# A nanobody on the surface of LeuO

The nanobody covers a patch of helices, short strands and loops on the HTH-type transcriptional regulator LeuO, from Pseudomonadota, where charged side chains flank a small nonpolar area. None of these binders has been made or assayed, so all structures and binding outcomes are computed predictions.

Target sequence: MTDLCKLDLNLLKAFVVLLDECNVSRSAQRLSVTQPAMSGILNRLRESFNDPLFVRVQHGMQPTDRAIELGKIARQILTDTPLSTNTPQQAGCLK

Starting nanobody: QVQLQESGGGLEQAGDSLRLSCAASGLTFGFKSMGWFRQAPGKEREFVAYIWIPNDNTYYTNSVKGRFTISRDNAKNTVYLQMNSLKPEDTAVYYCARERPGYYSDDADEDFYWGQGTQVTVSS

A model of the two together, with the target as the first chain:
Amino acid sequence: MTDLCKLDLNLLKAFVVLLDECNVSRSAQRLSVTQPAMSGILNRLRESFNDPLFVRVQHGMQPTDRAIELGKIARQILTDTPLSTNTPQQAGCLK
Amino acid sequence: QVQLQESGGGLEQAGDSLRLSCAASGLTFGFKSMGWFRQAPGKEREFVAYIWIPNDNTYYTNSVKGRFTISRDNAKNTVYLQMNSLKPEDTAVYYCARERPGYYSDDADEDFYWGQGTQVTVSS
């Protein structure tokens, strides 16, 4: 919970895209970033949560149980913070 | 260059146990993850087990949960796979893998350093 409160809103959106796609290339395309930039985003998320978030499989990724639980919270935060779409700011905590 | 060497494979009977080891050489420290994959004849290589080194949390494919355990010895730069209650469907070449830092693609072959593999055969 508190770890999500410290993430940049763009990083939180990227996390949700990774959960939706479970694929680095499709996530990068959806976010209009390069694949190296997407890899850097995943590295920052892994450090922030001290969890791999996704285990690499032969083609793509499989989310960890932690990533799935964090994703539910992340989606709620993005739904509950519509004002952030007008000004860049970090995602708010629901608490 | 990073080199990974698996050992401990062999022929076992169903229900037996086997322990695989993977020693790393030529590495600098800093890898955050290691894993085991396996490849049965005529199939793609599949994920088996993964350890997240900063906190030693472990992750397993469903078919091995409760039977296999990944662990490591940081002082020896070695990762282990303890395989209990072996089944004939566990027959495969087992590969040790370490994630390349800082880069992720959609192809695990590009994302990992790989060992040469060790054969595990489980007869019924």
């Amino acid at each position: 919970m508190t770890d999500l409160c410290k993430l940049d809103l763009n990083l939180l959106k990227a996390f949700v895209v990774l959960l939706d796609e479970c694929n680095v290339s499709r996530s990068a395309q959806r976010l209009s970033v390069t694949q190296p930039a997407m890899s850097g985003i995943l590295n920052r998320l892994r450090e922030s949560f001290n969890d791999p978030l996704f285990v690499r499989v032969q083609h793509g990724m499989q989310p960890t149980d932690r990533a799935i639980e964090l994703g539910k919270i992340a989606r709620q935060i993005l739904t509950d913070t519509p004002l952030s779409t007008n000004t860049p700011q970090q995602a708010g905590c629901l608490k | 260059q990073v080199q990974l060497q698996e050992s401990g494979g062999g022929l076992e009977q169903a229900g037996d146990s086997l322990r695989l080891s993977c020693a790393a050489s030529g590495l600098t420290f800093g890898f955050k993850s290691m894993g085991w994959f396996r490849q049965a004849p005529g199939k793609e290589r599949e994920f088996v087990a993964y350890i997240w080194i900063p906190n030693d949390n472990t992750y397993y494919t469903n078919s091995v949960k409760g039977r296999f355990t990944i662990s490591r010895d940081n002082a020896k730069n070695t990762v282990y796979l303890q395989m209990n209650s072996l089944k004939p469907e566990d027959t495969a070449v087992y590969y040790c893998a370490r994630e390349r830092p800082g880069y992720y693609s959609d192809d695990a072959d590009e994302d990992f350093y790989w060992g040469q593999g060790t054969q595990v055969t489980v007869s019924s």

Numbering runs sequentially along each chain and follows no antibody scheme. Residues belong to the nanobody unless marked as the target's or LeuO's. Each trial is compared with the reference, the best design so far, which at first is the starting nanobody.

## CDR2 and its neighboring loops

Trial 1: What do Y50L, P54L and N55L in CDR2 do alongside F112H in CDR3?

Result: The variant is inferior by the score. Y50 rests on target P52 and V55, whereas the smaller leucine reaches only V55. Both L55 and W52 lack the earlier hydrogen bonds to the backbone of target N50, while positions 54 and 112 keep their contacts. The CDR2 losses may explain the decline, though no mutation is isolated.

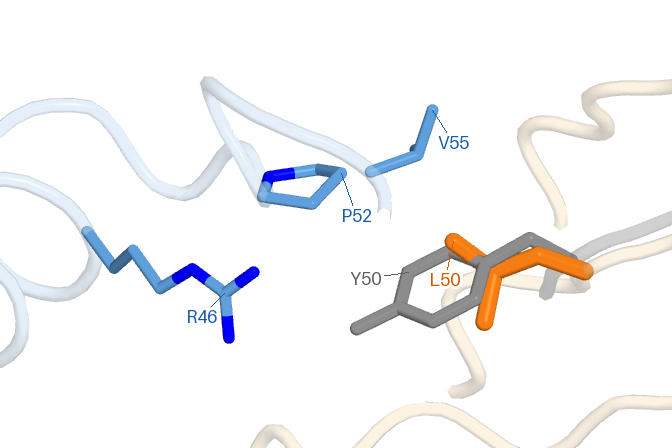
Y50L beside target R46, P52 and V55, with the old side chain gray, the new one orange and target residues blue. These views use one predicted model apiece and draw its polar contacts as dashes; the text goes by what most predictions agree on, which may be fewer bonds.

Trial 2: How do W52Y, Y59H, D111W and F112W fare together?

Result: By the score, this set is inferior. Y52 lacks tryptophan's contact with target R46 and its hydrogen bonds to target N50. H59 leaves LeuO's D51, P52, V55 and T64 for its Q62. In CDR3, both tryptophans find packing partners, but position 111 loses its salt bridge to target R56. The new contacts apparently do not make up for the old.

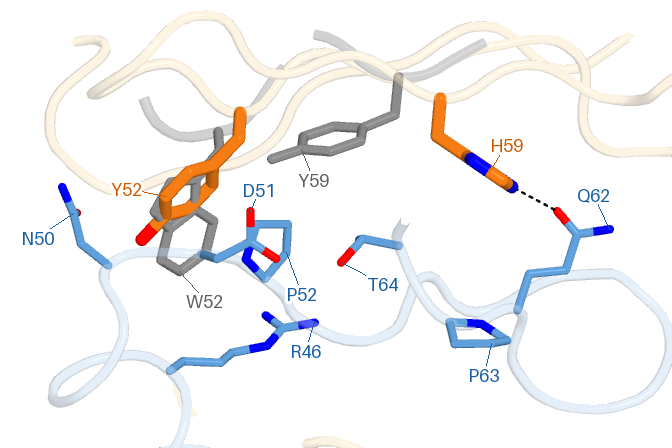
W52Y and Y59H with target R46, N50, D51, P52, Q62 and T64.

Trial 3: What happens when W52Y accompanies S105P, D109Y and D111N?

Result: The score is about level, and the reference stays. Y52 still lies against target N50, D51 and P52, and now hydrogen-bonds to the backbone of target R46. P105 preserves a backbone bond to target R56, which N111 only grazes, and Y109 has no lasting partner. Neither tryptophan at 52 nor the salt bridge at 111 seems indispensable here.

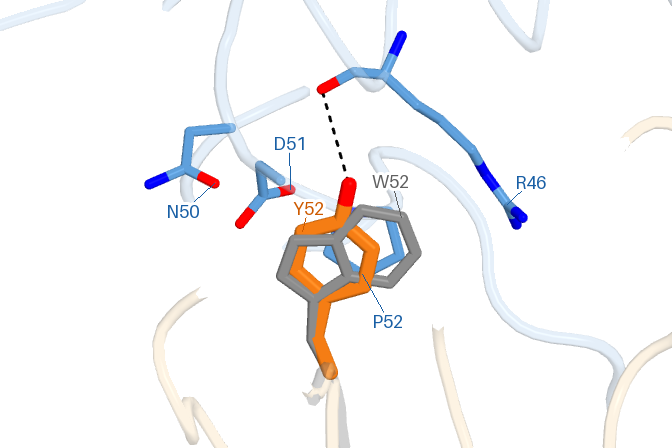
W52Y among target R46, N50, D51 and P52.

Trial 4: What if W52Y and D111N come with Y104W and A108E?

Result: This combination is inferior by the score. W104 spreads onto target V24 and M61 but lacks tyrosine's hydrogen bonds to target N43 and R46. A108 pairs backbones with target Q58, a bond E108 loses. N111 hydrogen-bonds to target R56, while Y52 only packs. D106 also loses two bonds, suggesting that CDR3 sits less well.

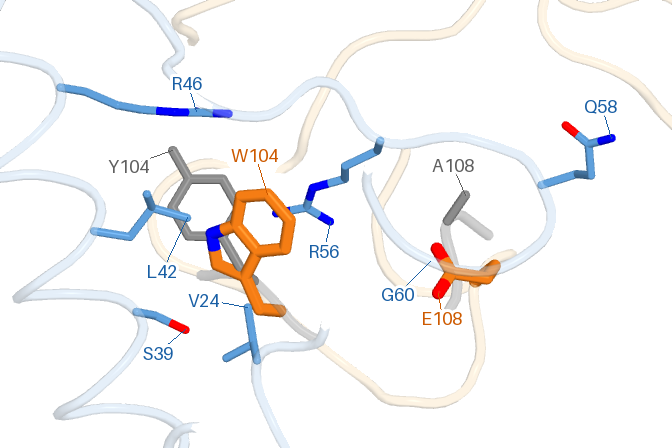
Y104W and A108E with target V24, S39, L42, R46, R56 and Q58.

Trial 5: How do F29S and F31I in CDR1 combine with W52Y and A108E?

Result: The design comes out inferior by the score. Positions 29 and 31 have no steady hold on LeuO before or after, so any effect of theirs would be indirect. Y52 touches only target D51 and P52, and E108 trades the backbone pairing with target Q58 for contact with target R56. Either loss could contribute.

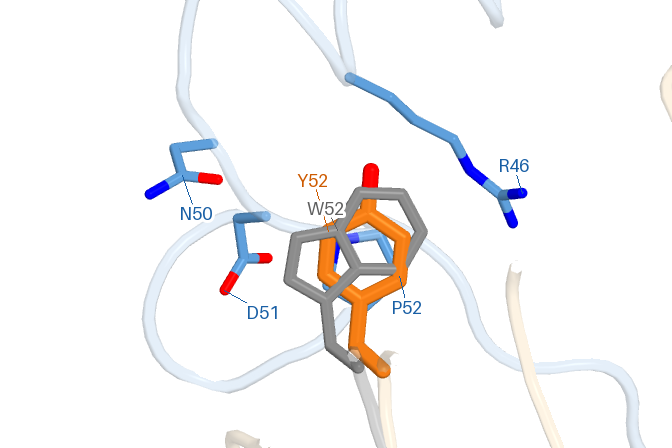
W52Y near target R46, N50, D51 and P52.

## CDR3 and the surface around target R56

Trial 6: What does A108P do together with W52Y, Y104W and D111N?

Result: The reference holds, as the variant is inferior by the score. Y52 bonds to the backbone of target R46 and W104 packs broadly, but P108 and N111 merely brush LeuO. Proline has no backbone NH to donate, which may account for the lost pairing with target Q58. D106 also gives up three hydrogen bonds to target N23, V24 and S25.

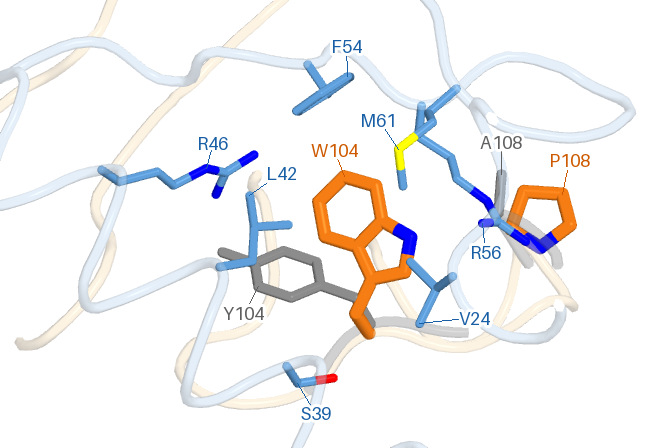
Y104W and A108P with target V24, S39, L42, R46, R56 and M61.

Trial 7: What does S105G do alone?

Result: The score is essentially unchanged, and the mutation is not kept. Position 105 bonds to target R56 through its backbone, which glycine can do as well as serine. D106 loses hydrogen bonds to target N23 and V24 at no evident cost.

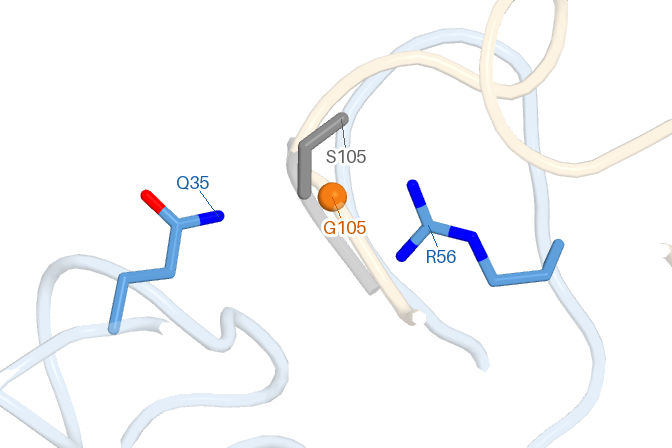
S105G beside target Q35 and R56.

Trial 8: How does the nanobody respond to Y50E, P54Q, D106L and D111W?

Result: It is far inferior by the score. The prediction settles on no reliable placement, so new contacts cannot be read. In the reference, Y50 covers nonpolar target P52 and V55, D106 hydrogen-bonds to target N23, V24 and S25, and D111 pairs with target R56. Putting charge on the nonpolar patch while removing both aspartates is a plausible cause.

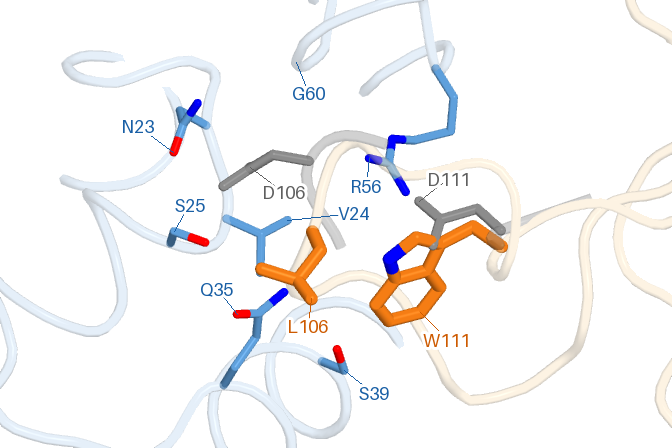
D106L and D111W laid onto the earlier design's pose, near target N23, V24, S25 and R56.

Trial 9: What follows from Y104W, S105A, D109M and D111K, all in CDR3?

Result: These mutations prove inferior by the score. W104 again exchanges side-chain hydrogen bonds for wider packing, A105 keeps the backbone bond, and M109 finds no stable partner. K111 lies against target R56, replacing a salt bridge with neighboring positive charges. Repulsion is a reasonable but unproven explanation.

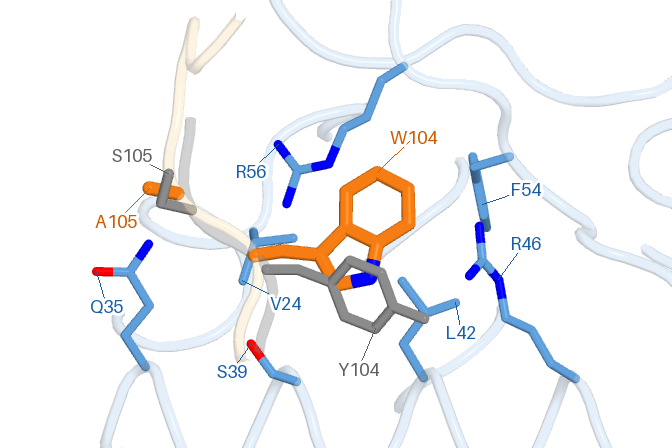
Y104W and S105A with target V24, Q35, S39, L42, R46 and R56.

## The CDR2 edge and the CDR3 flank

Trial 10: What does N57R change in CDR2?

Result: The variant ties with the reference by the score and is set aside. N57 hardly reaches target D51, whereas the longer arginine forms a salt bridge with it. Arginine also comes close to target R66, whose like charge may cancel the benefit.

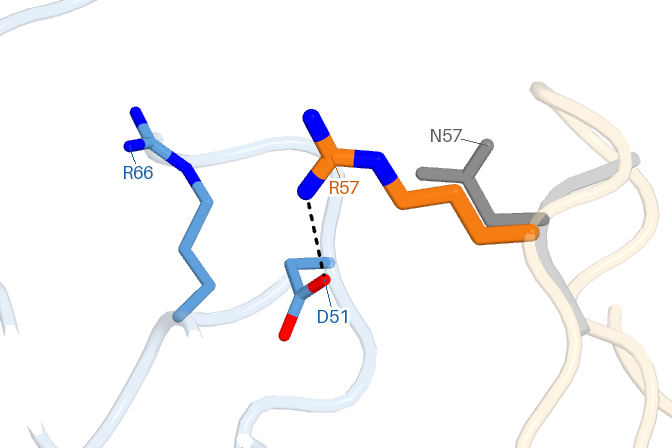
N57R with target D51 and R66.

Trial 11: What if N57R and S105G join Y59F and D111Y?

Result: This design is superior by the score and becomes the reference, carrying all four mutations forward. R57 pairs with target D51, now without the close approach to target R66. F59 gives up tyrosine's hydrogen bond to that aspartate but still covers target P52, V55 and T64. G105 keeps its backbone bond to target R56, and Y111 packs against that arginine in place of a salt bridge. Y104 loses its backbone bonds to target Q35 and S39. N57R and S105G are each neutral alone, so the gain may come from the other two or from the combination.

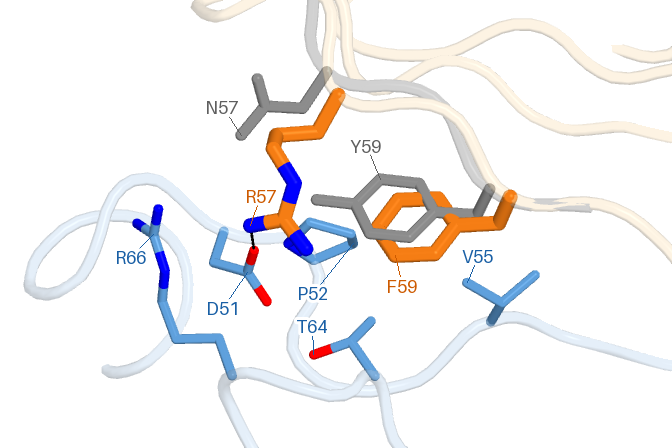
Y59F and N57R with target D51, P52, V55, T64 and R66.

Trial 12: How does D109E compare with this reference?

Result: The score barely moves, and D109 stays. Neither acid holds a steady contact with LeuO, so the extra length probably has nothing to engage. The backbone bond from G105 to target R56 disappears without a clear penalty.

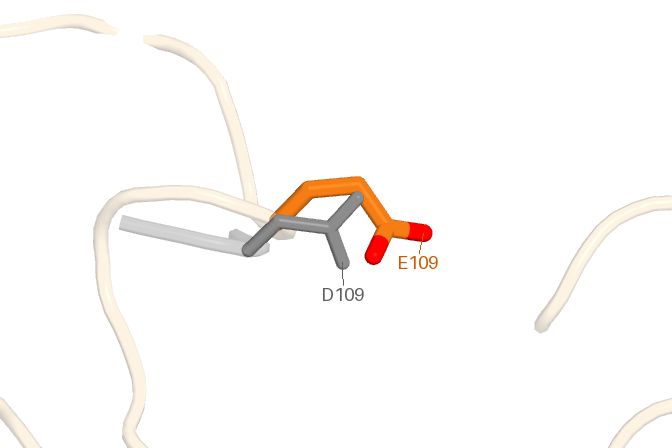
D109E, with no target residue near enough to be drawn.

Trial 13: What is the effect of F59S?

Result: By the score, serine is far inferior. The phenylalanine ring covers target P52, V55 and T64, while the small polar serine has no lasting contact. Framework F47 also loses its hold on target V57. This single mutation suggests that covering the nonpolar patch is central to predicted binding.

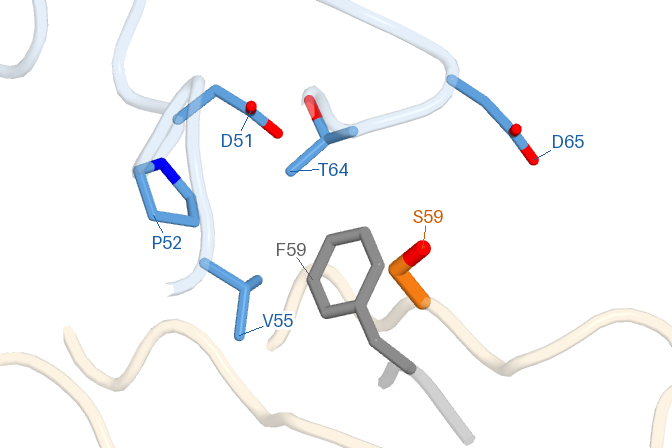
F59S near target D51, P52, V55 and T64.

Trial 14: What does N55D do in CDR2?

Result: Aspartate is inferior by the score. N55 hydrogen-bonds to the backbone of target N50, but D55 only skims that residue, and W52 loses its contacts with it too. The position probably needs a hydrogen-bond donor, which asparagine supplies and both aspartate and the earlier leucine lack.

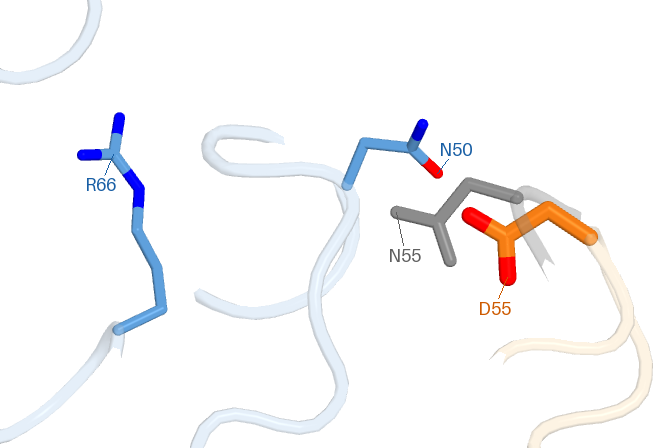
N55D beside target N50 and R66.

## The surface around target R46

Trial 15: How does Y104W fare by itself?

Result: It is about even by the score and is not adopted. In this reference Y104 packs only on target S39, while tryptophan adds target V24, L42, R46, F54 and M61. The contacts do not explain why so much extra packing brings no gain.

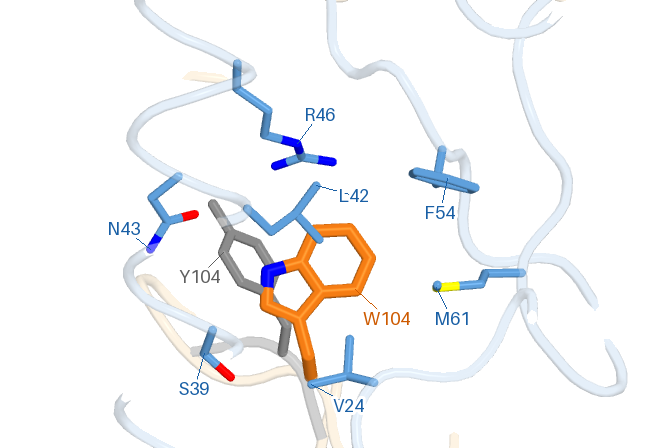
Y104W among target V24, S39, L42, R46, F54 and M61.

Trial 16: What happens with W52I?

Result: The variant is far inferior by the score. W52 spans target R46, N50, D51 and P52 and hydrogen-bonds to that asparagine. With isoleucine, no dependable binding arrangement emerges. A short, branched side chain presumably cannot replace the broad ring.

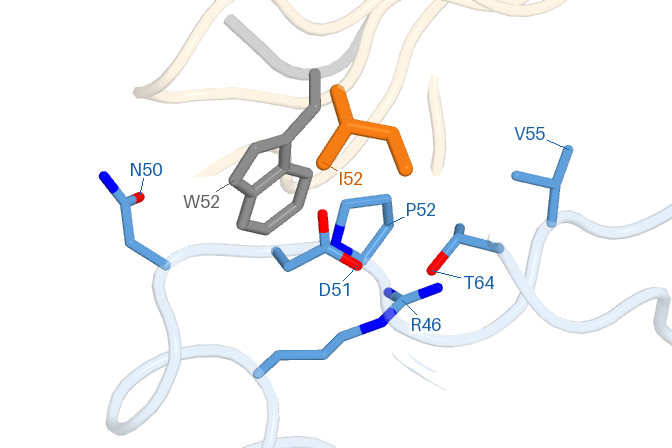
W52I laid onto the earlier design's pose, near target R46, N50, D51 and P52.

Trial 17: And what happens with W52M?

Result: Methionine is also far inferior by the score. Of tryptophan's partners it keeps only target R46, and N55 loses its bond to the backbone of target N50. Since tyrosine appears in one level variant, the position seems to need an aromatic face more than hydrophobicity alone.

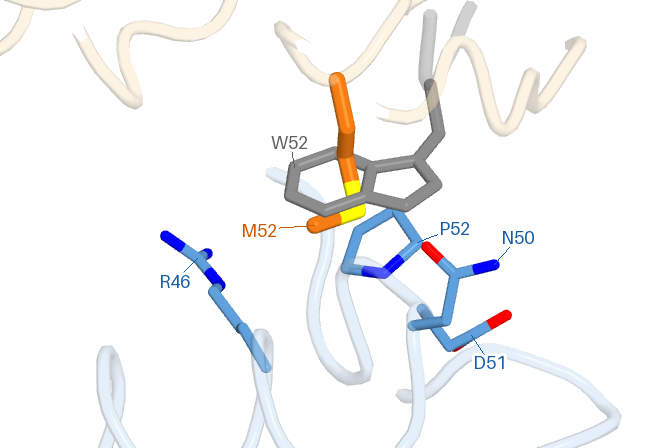
W52M with target R46, N50, D51 and P52.

Trial 18: What does S33E do in CDR1?

Result: Glutamate is superior by the score and is kept. S33 has no steady partner, whereas E33 forms a salt bridge with target R46 as E99 loses its own. W52 sheds its hydrogen bonds to target N50, while N55 gains one. E33 may simply be the better-placed acid for this arginine.

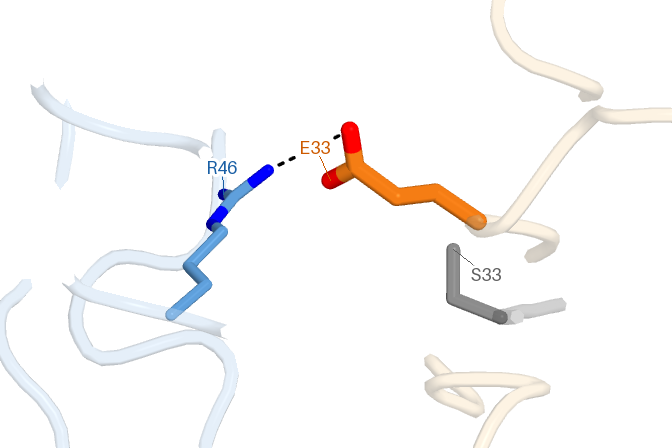
S33E beside target R46.

## The whole interface

The best design overall carries S33E, N57R, Y59F, S105G and D111Y. It is far superior to the start by the score, and its predicted interface is moderately confident.

Final nanobody: QVQLQESGGGLEQAGDSLRLSCAASGLTFGFKEMGWFRQAPGKEREFVAYIWIPNDRTFYTNSVKGRFTISRDNAKNTVYLQMNSLKPEDTAVYYCARERPGYYGDDADEYFYWGQGTQVTVSS

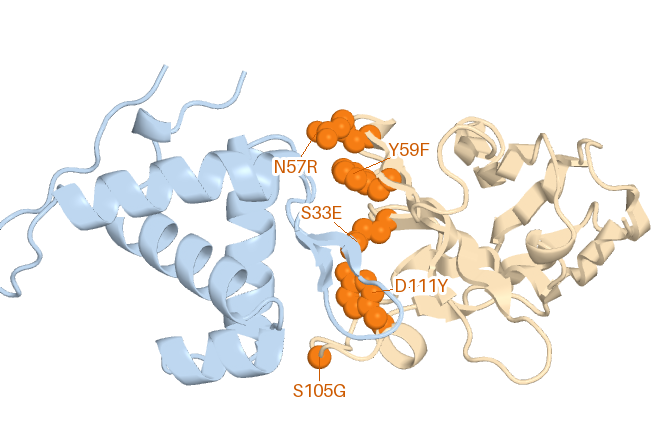
The final complex, with the target pale blue, the nanobody pale orange and side chains that differ from the start as orange spheres.

What does LeuO want from a binder? The predictions favor an aromatic core, with W52 across target R46, N50, D51 and P52, and F59 over target P52, V55 and T64. Y50 and framework F47 help cover the same area. Beside this core, N55 supplies a hydrogen-bond donor for target N50.

Around it they favor complementary charges, most clearly E33 against target R46. K32 pairs with target E47 and R57 with target D51, though the first is never mutated and the second is neutral alone. In CDR3, the best design retains polar D106 at target V24 and S25 and sets Y111 and F112 against target R56. Position 104 accepts tyrosine or tryptophan, while 105 and 109 appear tolerant.

The predictions weigh most clearly against isoleucine or methionine at 52, serine at 59 and aspartate at 55. Evidence from combined mutations also suggests avoiding an acid at 50, leucine at 106, lysine at 111 and replacements of A108 that break its backbone pairing.